# A minibinder against a DUF2384 domain protein

The target was a DUF2384 domain-containing protein from Alcaligenaceae, possibly a single domain of it.

Target sequence: MTESQRVSSIKAGLQTIWADAIKNAFEVSSPNMLVLMNLSSSTLERRRKSAQPLDLVASERLDRIASVALMAEGVFEDQEAAARWMSSSNVALGGDAPVMLCETELGARQVRRVLNALEWGGVV

Its site was mostly helical. Trp18, Ala25, Phe26, Leu62, Ala66 and Leu70 offered nonpolar surface, with the acidic Asp63 and Glu73 alongside. The binder had 74 residues and initially made most of its contacts through helix 3.

Starting binder: MTPEERVEAFRELLARVPIDPDEFSEEQIEQILEYYRELAAERGDDPEEVEEEAAEIVARFRLLVRLANEAANR

Folding the sequences together gives this model.
């Protein structure tokens, strides 16, 4: 087993800096960010200070948010407009913000359906 | 091939090749792609579908890197 393989296994998962980036880009409240991260506030602070990665559940949620955000950027052709859309309550989604629906795969499917509808009908 | 199989391949990728935004480089992108192709080959997946999925994975990681750089004001 090489030293590189041991270092890689220690760093499995996404770092808290990715969570911070999503919180900033999509204006996620601190309580909602803890829901996405599957952590308490004290645990999140300890992981940030120690540079410990998020668990696989949180990492998958962040990747799912990134997937939907990328789709939104393609639909809106404007990174800021996509970010505003991801962060804003949406009547078509029952009043939830798209970023928060991405907590689950089922919620993300609903967000993708709305984005497809915008793109298909989508002369904005 | 199935959406569930794609999610599992991604989970295995994360478990083996963690991504740190400060270390994310073109060399690490190529390593991620090579590992993803190895997982897909072990499953017998269609190579053309694997390449499309790999491109999507890389695009998502590049988006995350961009967002991290914007949060850090870099």
């Amino acid at each position: 087993m090489t030293e590189s393989q041991r270092v890689s296994s220690i760093k499995a998962g996404l770092q808290t800096i990715w969570a911070d980036a999503i919180k900033n880009a999509f204006e996620v409240s601190s309580p909602n960010m803890l829901v996405l991260m599957n952590l308490s506030s004290s645990t999140l602070e300890r992981r940030r200070k120690s540079a410990q990665p998020l668990d696989l559940v949180a990492s998958e949620r962040l990747d799912r948010i990134a997937s939907v955000a990328l789709m939104a950027e393609g639909v809106f052709e404007d990174q800021e407009a996509a970010a505003r859309w991801m962060s804003s309550s949406n009547v078509a989604l029952g009043g939830d913000a798209p970023v928060m629906l991405c907590e689950t795969e089922l919620g993300a499917r609903q967000v993708r359906r709305v984005l497809n509808a915008l793109e298909w009908g989508g002369v904005v | 091939m199935t959406p569930e199989e794609r999610v599992e391949a991604f989970r295995e990728l994360l478990a083996r090749v963690p991504i740190d935004p400060d270390e994310f480089s073109e060399e690490q992108i190529e390593q991620i792609l090579e590992y993803y192709r190895e997982l897909a080959a072990e499953r017998g997946d269609d190579p053309e579908e694997v390449e499309e999925e790999a491109a999507e994975i890389v695009a998502r990681f590049r988006l995350l890197v961009r967002l991290a750089n914007e949060a850090a004001n870099r």

All structures and outcomes here were computed, not measured. Each step made one or two swaps in the working design, the best binder up to that point, and was compared with it.

## Helix 3 and the surface around the target's Ala66

Step 1 swapped the binder's Leu63 to Asp and Leu67 to Met. The binder bearing both was predicted to stick far worse than the working design. Leu63 had rested on the target's Ala66, Ala69 and Leu70, and Leu67 on its Ala25 and Phe26. The variant could not be placed reliably. Burying a charge against nonpolar surface is costly, making Asp the likelier cause, though the swaps were not separated.

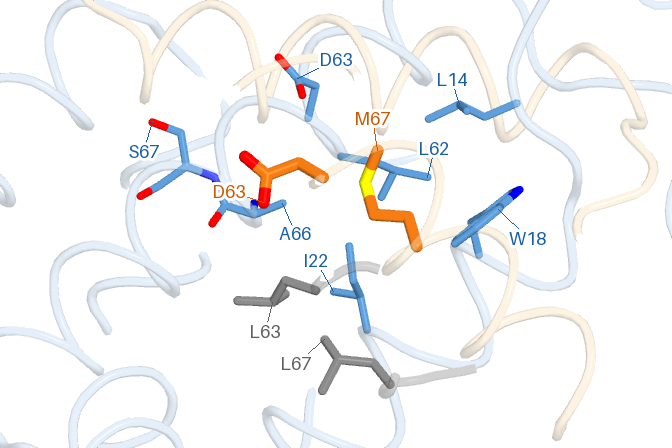
Leu63 to Asp and Leu67 to Met, overlaid on the earlier pose near the target's Trp18 and Ala66, with old side chains gray, new ones orange and target residues blue. In every panel, a dashed line is a polar contact in that particular model; the description keeps to bonds found in a majority of the models.

Step 2 changed the binder's Arg60 to Tyr, and the computed outcome was strongly negative for binding. Arg60 had formed a salt bridge with the target's Asp63 and touched its Ala66, Ser67 and Leu70. No dependable pose emerged with Tyr, whose rigid ring may have been hard to accommodate.

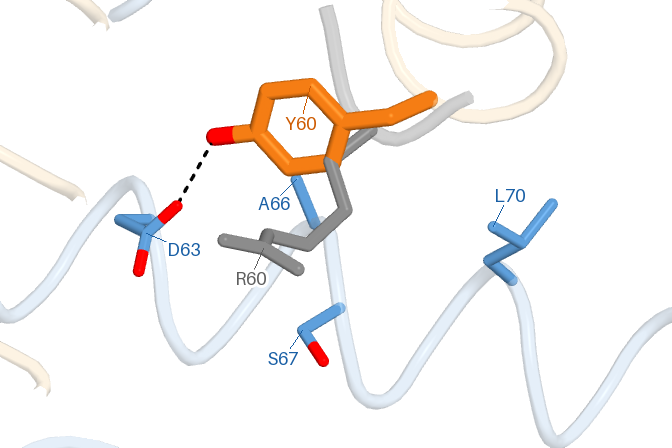
Arg60 to Tyr, with the target's Asp63, Ala66, Ser67 and Leu70.

Step 3 combined Arg11 to Ala, in binder helix 1, with Arg60 to Asn. The predicted binding outlook was much improved. Arg11 had made no stable contact, and Ala only grazed the target's Leu56 and Ser59. Asn60 traded the salt bridge for hydrogen bonds to the target's Asp63, including its backbone, and still lay against Ala66 and Ser67.

Helix 1 also gained contacts: binder Arg6 paired with target Asp63, binder Glu8 met target Leu56, and binder Leu14 made a backbone hydrogen bond to target Trp18. Shorter side chains may have let that helix settle closer, but neither swap could be credited alone. Both entered the working design.

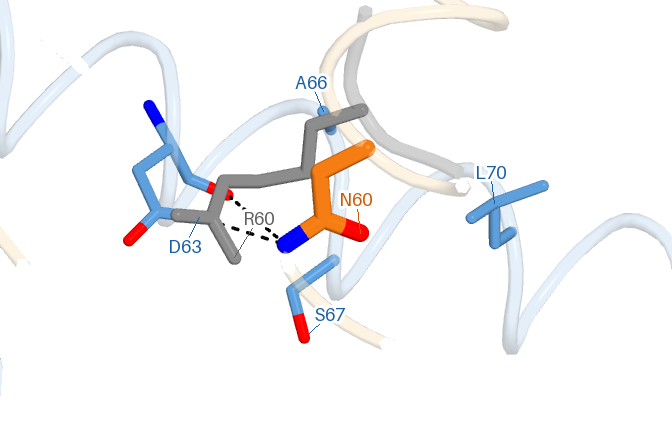
Arg60 to Asn, with the old binder overlaid on the new pose beside the target's Asp63, Ala66 and Ser67.

## Helices 1 and 3 along the target's nonpolar face

Step 4 swapped the binder's Phe10 to Asn, and predicted affinity fell sharply. The ring had covered the target's Leu62 and Asp63, whereas Asn merely brushed Asp63. The pose shifted, and although binder Leu64 gained target Ile22, binder Leu14 lost its hydrogen bond to Trp18 and its packing on Ser59 and Leu62. The ring probably helped seat helix 1.

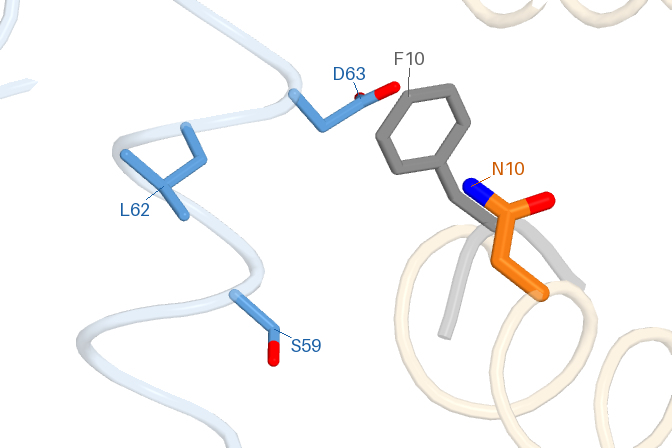
Phe10 to Asn, with the target's Ser59, Leu62 and Asp63.

Step 5 changed Arg6 to Trp and Leu14 to Phe in helix 1. This binder was expected to hold the target far less well. Arg6 had supplied a salt bridge to the target's Asp63, and Leu14 had fitted among its Trp18, Ser59 and Leu62. With no trustworthy pose, lost charge pairing and added bulk both remained plausible explanations.

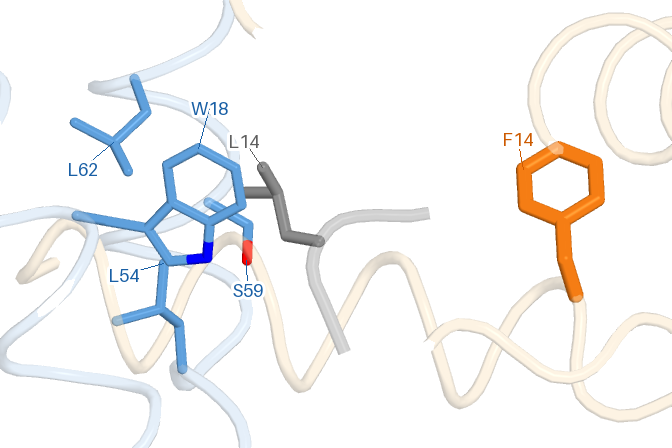
Leu14 to Phe, overlaid on the earlier pose among the target's Trp18, Leu54, Ser59 and Leu62.

Step 6 paired Leu67 to Ala with Ala72 to Ile in helix 3. Against the working design, the computed result was strongly unfavorable. Leu67 had covered the target's Ala25 and Phe26, while Ala72 had no lasting contact. The variant's placement was uncertain. Ala was probably too short to cover that patch, though Ile may also have contributed.

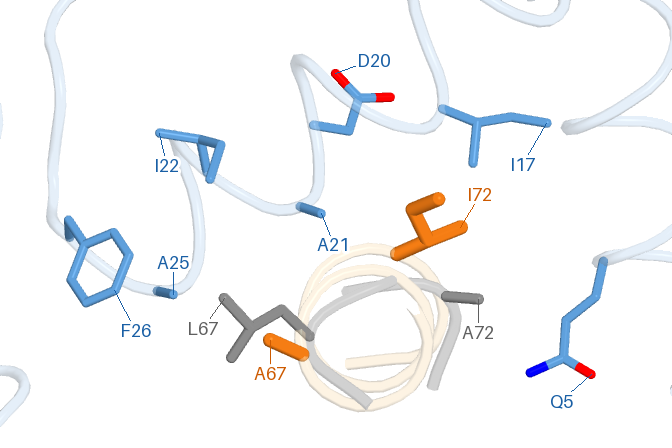
Leu67 to Ala and Ala72 to Ile, overlaid on the earlier pose near the target's Ala21, Ala25 and Phe26.

Step 7 swapped the binder's Ala11 to Asn, and the predicted outlook was about neutral. Where Ala had grazed the target's Leu56 and Ser59, Asn packed on both and hydrogen-bonded to Ser59 and the backbone of Leu54. New hydrogen bonds replace bonds to water, which may explain the lack of gain. Ala11 stayed.

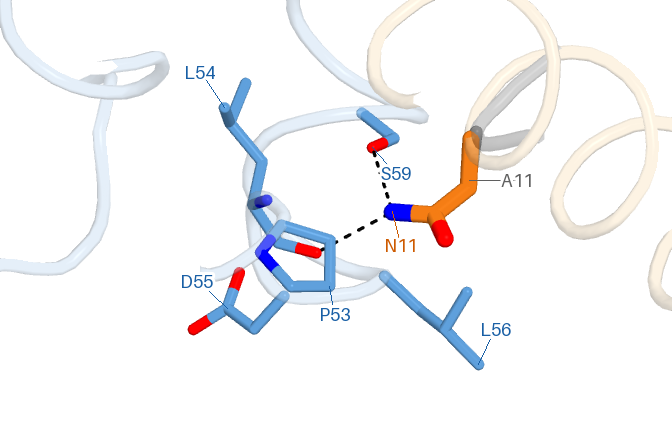
Ala11 to Asn, with the target's Leu54, Leu56 and Ser59.

Step 8 changed the binder's Phe10 to Leu and Leu63 to Phe. With these swaps, modelled affinity fell. Phe63 kept the old contacts and added the target's Phe26, but Leu10 touched only Asp63 and no longer reached Leu62. Binder Val7 gained target Ser59, while binder Leu14 lost Ser59 and Leu62, and binder Phe61 lost Trp18. Those losses may have outweighed the gains, though neither swap was isolated.

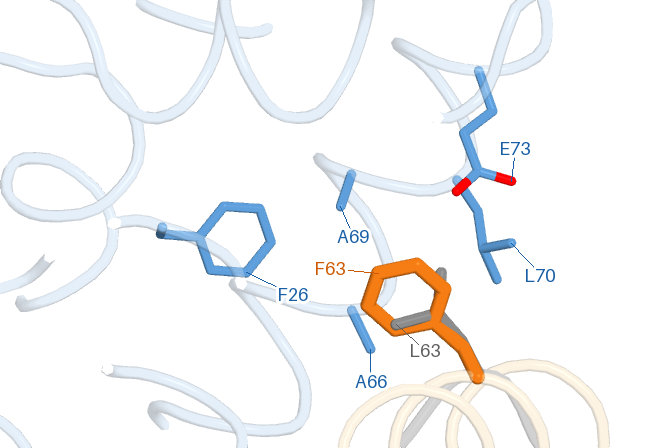
Leu63 to Phe, with the target's Phe26, Ala66, Ala69 and Leu70.

Step 9 swapped the binder's Phe10 to Lys and Ala59 to Ile. The resulting binder was predicted to stick far worse. Ile59 packed against the target's Leu70, which Ala had hardly reached. Lys10 left the target's Leu62 and formed a salt bridge with Asp63. Meanwhile, the binder lost Arg6's bridge to Asp63, Asn60's bond to that residue's backbone, and Leu14's bond to Trp18. The new charge pair seemed to displace an existing one.

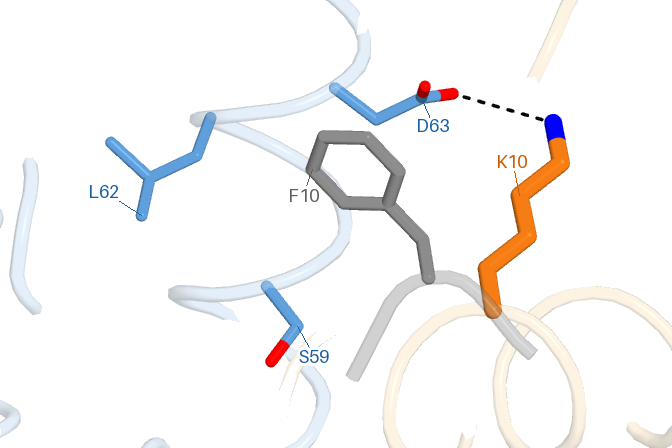
Phe10 to Lys, with the target's Ser59, Leu62 and Asp63.

## The target's Asp63 and the binder's periphery

Step 10 changed the binder's Asn60 to Met, and the computed effect on binding was large and negative. Met still lay against the target's Asp63, Ala66 and Ser67, but made neither hydrogen bond. Binder Ile19 and Ala59 gained packing, while binder Leu14, Phe61 and Leu63 each lost some. Together with the Arg and Tyr results, this suggested that position 60 suited a compact polar side chain.

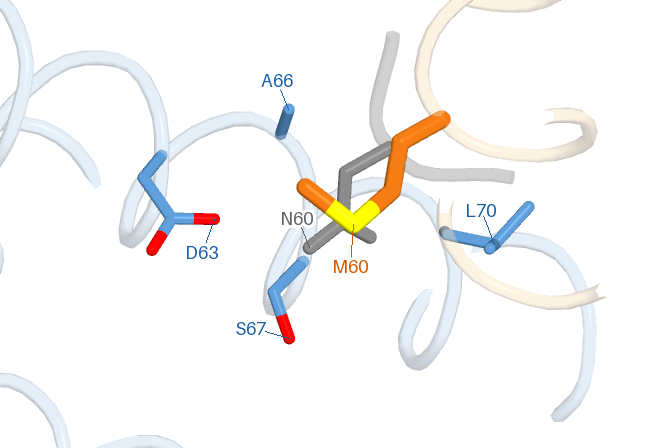
Asn60 to Met, with the target's Asp63, Ala66, Ser67 and Leu70.

Step 11 swapped Gln31 to Glu in binder helix 2, and the predicted binding outlook improved. Neither residue made steady contact with the target, so the contacts did not explain the gain. Glu31 joined the working design.

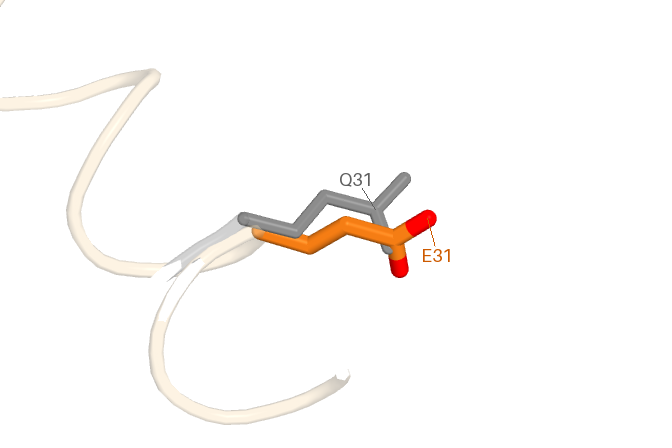
Gln31 to Glu, with no target residue near enough to draw.

Step 12 combined the binder's Leu14 to Phe with Pro21 to Glu, and expected affinity dropped steeply. Phe14 still touched the target's Trp18, Ser59 and Leu62 and added Leu54, but lacked the backbone hydrogen bond to Trp18. Loop position 21 had no stable target contact before or after. As in step 5, the ring may have been too bulky, although removing proline could also have loosened the loop.

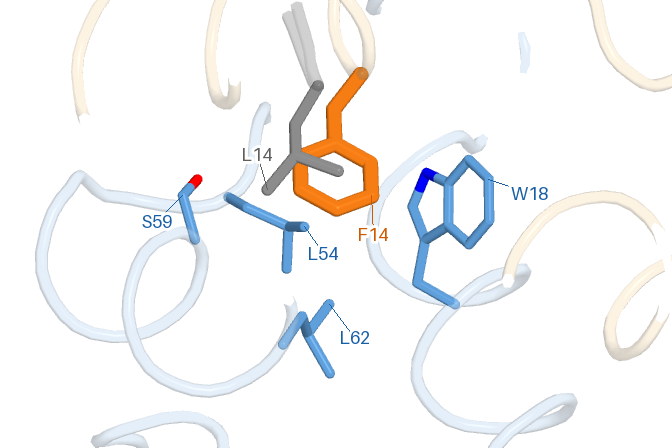
Leu14 to Phe, with the target's Trp18, Leu54, Ser59 and Leu62.

## Helix 3 from the target's Trp18 to its Glu73

Step 13 swapped the binder's Ala68 to Leu. The binder bearing it was predicted to stick less well than the working design. Ala had sat against the target's Trp18. Leu kept that contact and reached Ile17 and Ala21, and binder Ile19 gained target Ile10. The added contacts did not account for the decline; perhaps Leu crowded a close approach between helices.

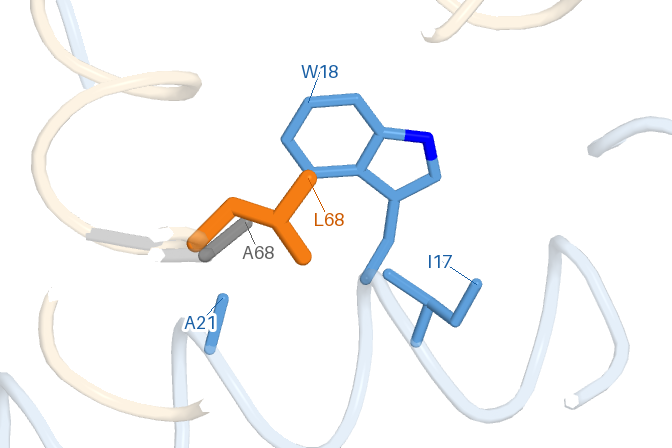
Ala68 to Leu, with the target's Ile17, Trp18 and Ala21.

Step 14 changed the binder's Leu64 to Tyr and Arg66 to Leu. The computed outcome was far poorer binding. Leu64 had nestled among the target's Trp18, Leu62 and Ala66, while Arg66 had paired with its Glu73 and touched Gln79. No reliable pose was found. Tyr may have overfilled its space, and Leu could not form the salt bridge; either could have mattered.

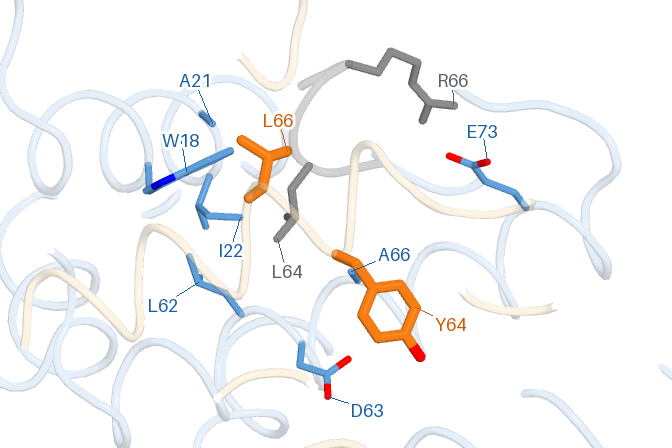
Leu64 to Tyr and Arg66 to Leu, overlaid on the earlier pose near the target's Trp18, Leu62 and Glu73.

Step 15 swapped the binder's Phe10 to Arg and Ala68 to Gly. The predicted outlook was strongly negative. Arg10 paired with the target's Asp63 but gave up Leu62, and Gly68 lost the target's Trp18, only skimming Ala21. The pose moved. Binder Ala11 and Leu14 found new packing, but Arg6's salt bridge, Val7's contact with target Leu56 and Leu14's hydrogen bond disappeared. This echoed Lys10, though Gly may also have weakened helix 3.

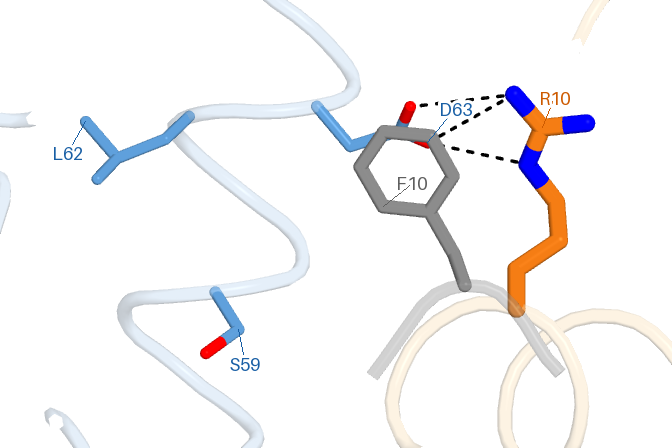
Phe10 to Arg, with the target's Ser59, Leu62 and Asp63.

Step 16 changed the binder's Arg66 to Ala and Leu67 to Asn, and modelled affinity fell a long way. Arg66 had engaged the target's Glu73 and Gln79, and Leu67 its Ala21, Ala25 and Phe26. The variant had no convincing placement. Losing a charge pair and putting an amide on nonpolar surface could each have contributed.

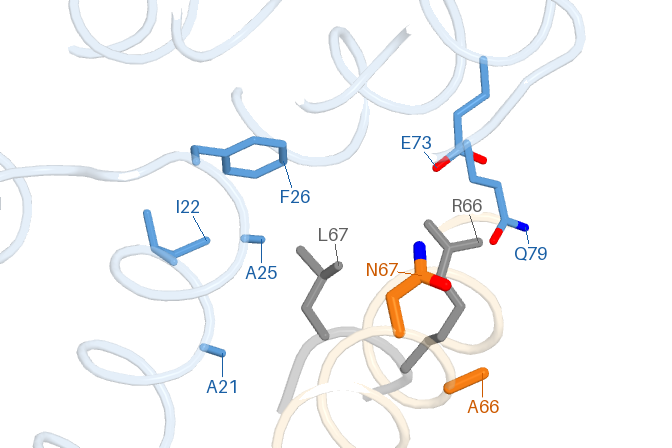
Arg66 to Ala and Leu67 to Asn, overlaid on the earlier pose near the target's Ala25, Phe26 and Glu73.

## The whole interface

The best design came from step 11 and carried Arg11 to Ala, Gln31 to Glu and Arg60 to Asn. It was predicted to bind far better than the starting binder, with a confidently modelled interface.

Final binder: MTPEERVEAFAELLARVPIDPDEFSEEQIEEILEYYRELAAERGDDPEEVEEEAAEIVANFRLLVRLANEAANR

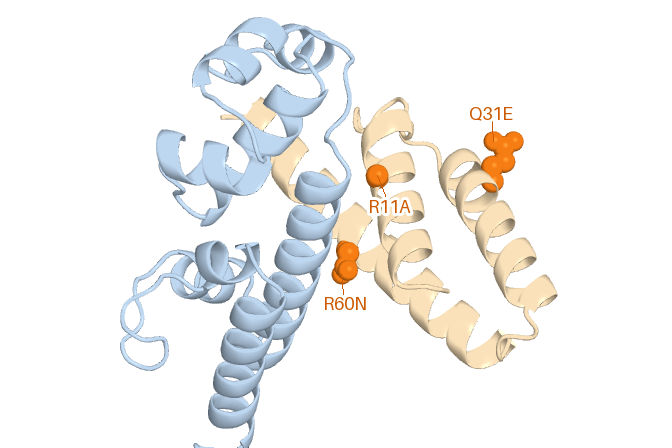
The final complex, with the target pale blue, the binder pale orange and side chains differing from the start as orange spheres.

The predictions favored a nonpolar center built from two binder helices. In helix 1, they favored aromatic Phe10 over the target's Leu62 and Asp63, and Leu14 beside its Trp18. In helix 3, they favored Leu63, Leu64 and Leu67 across the surface formed by the target's Trp18, Ala25, Phe26, Ala66 and Leu70, with a small Ala68 against Trp18. Support for the leucines was less direct, since they were changed only in paired swaps.

Around that center, the favored design met the target's Asp63 with Arg6 and a short, hydrogen-bonding Asn60, and the target's Glu73 with Arg66. Binder position 11 accepted Ala or Asn, and Glu31 helped for reasons the contacts left unexplained.

The predictions argued against polar or charged replacements for the binder's Phe10 and interface leucines, against Tyr or Met at position 60, and against extra bulk at 68 and possibly 14 and 64. Added contacts alone were a poor guide, especially when they came at the cost of those holding helix 1 in place.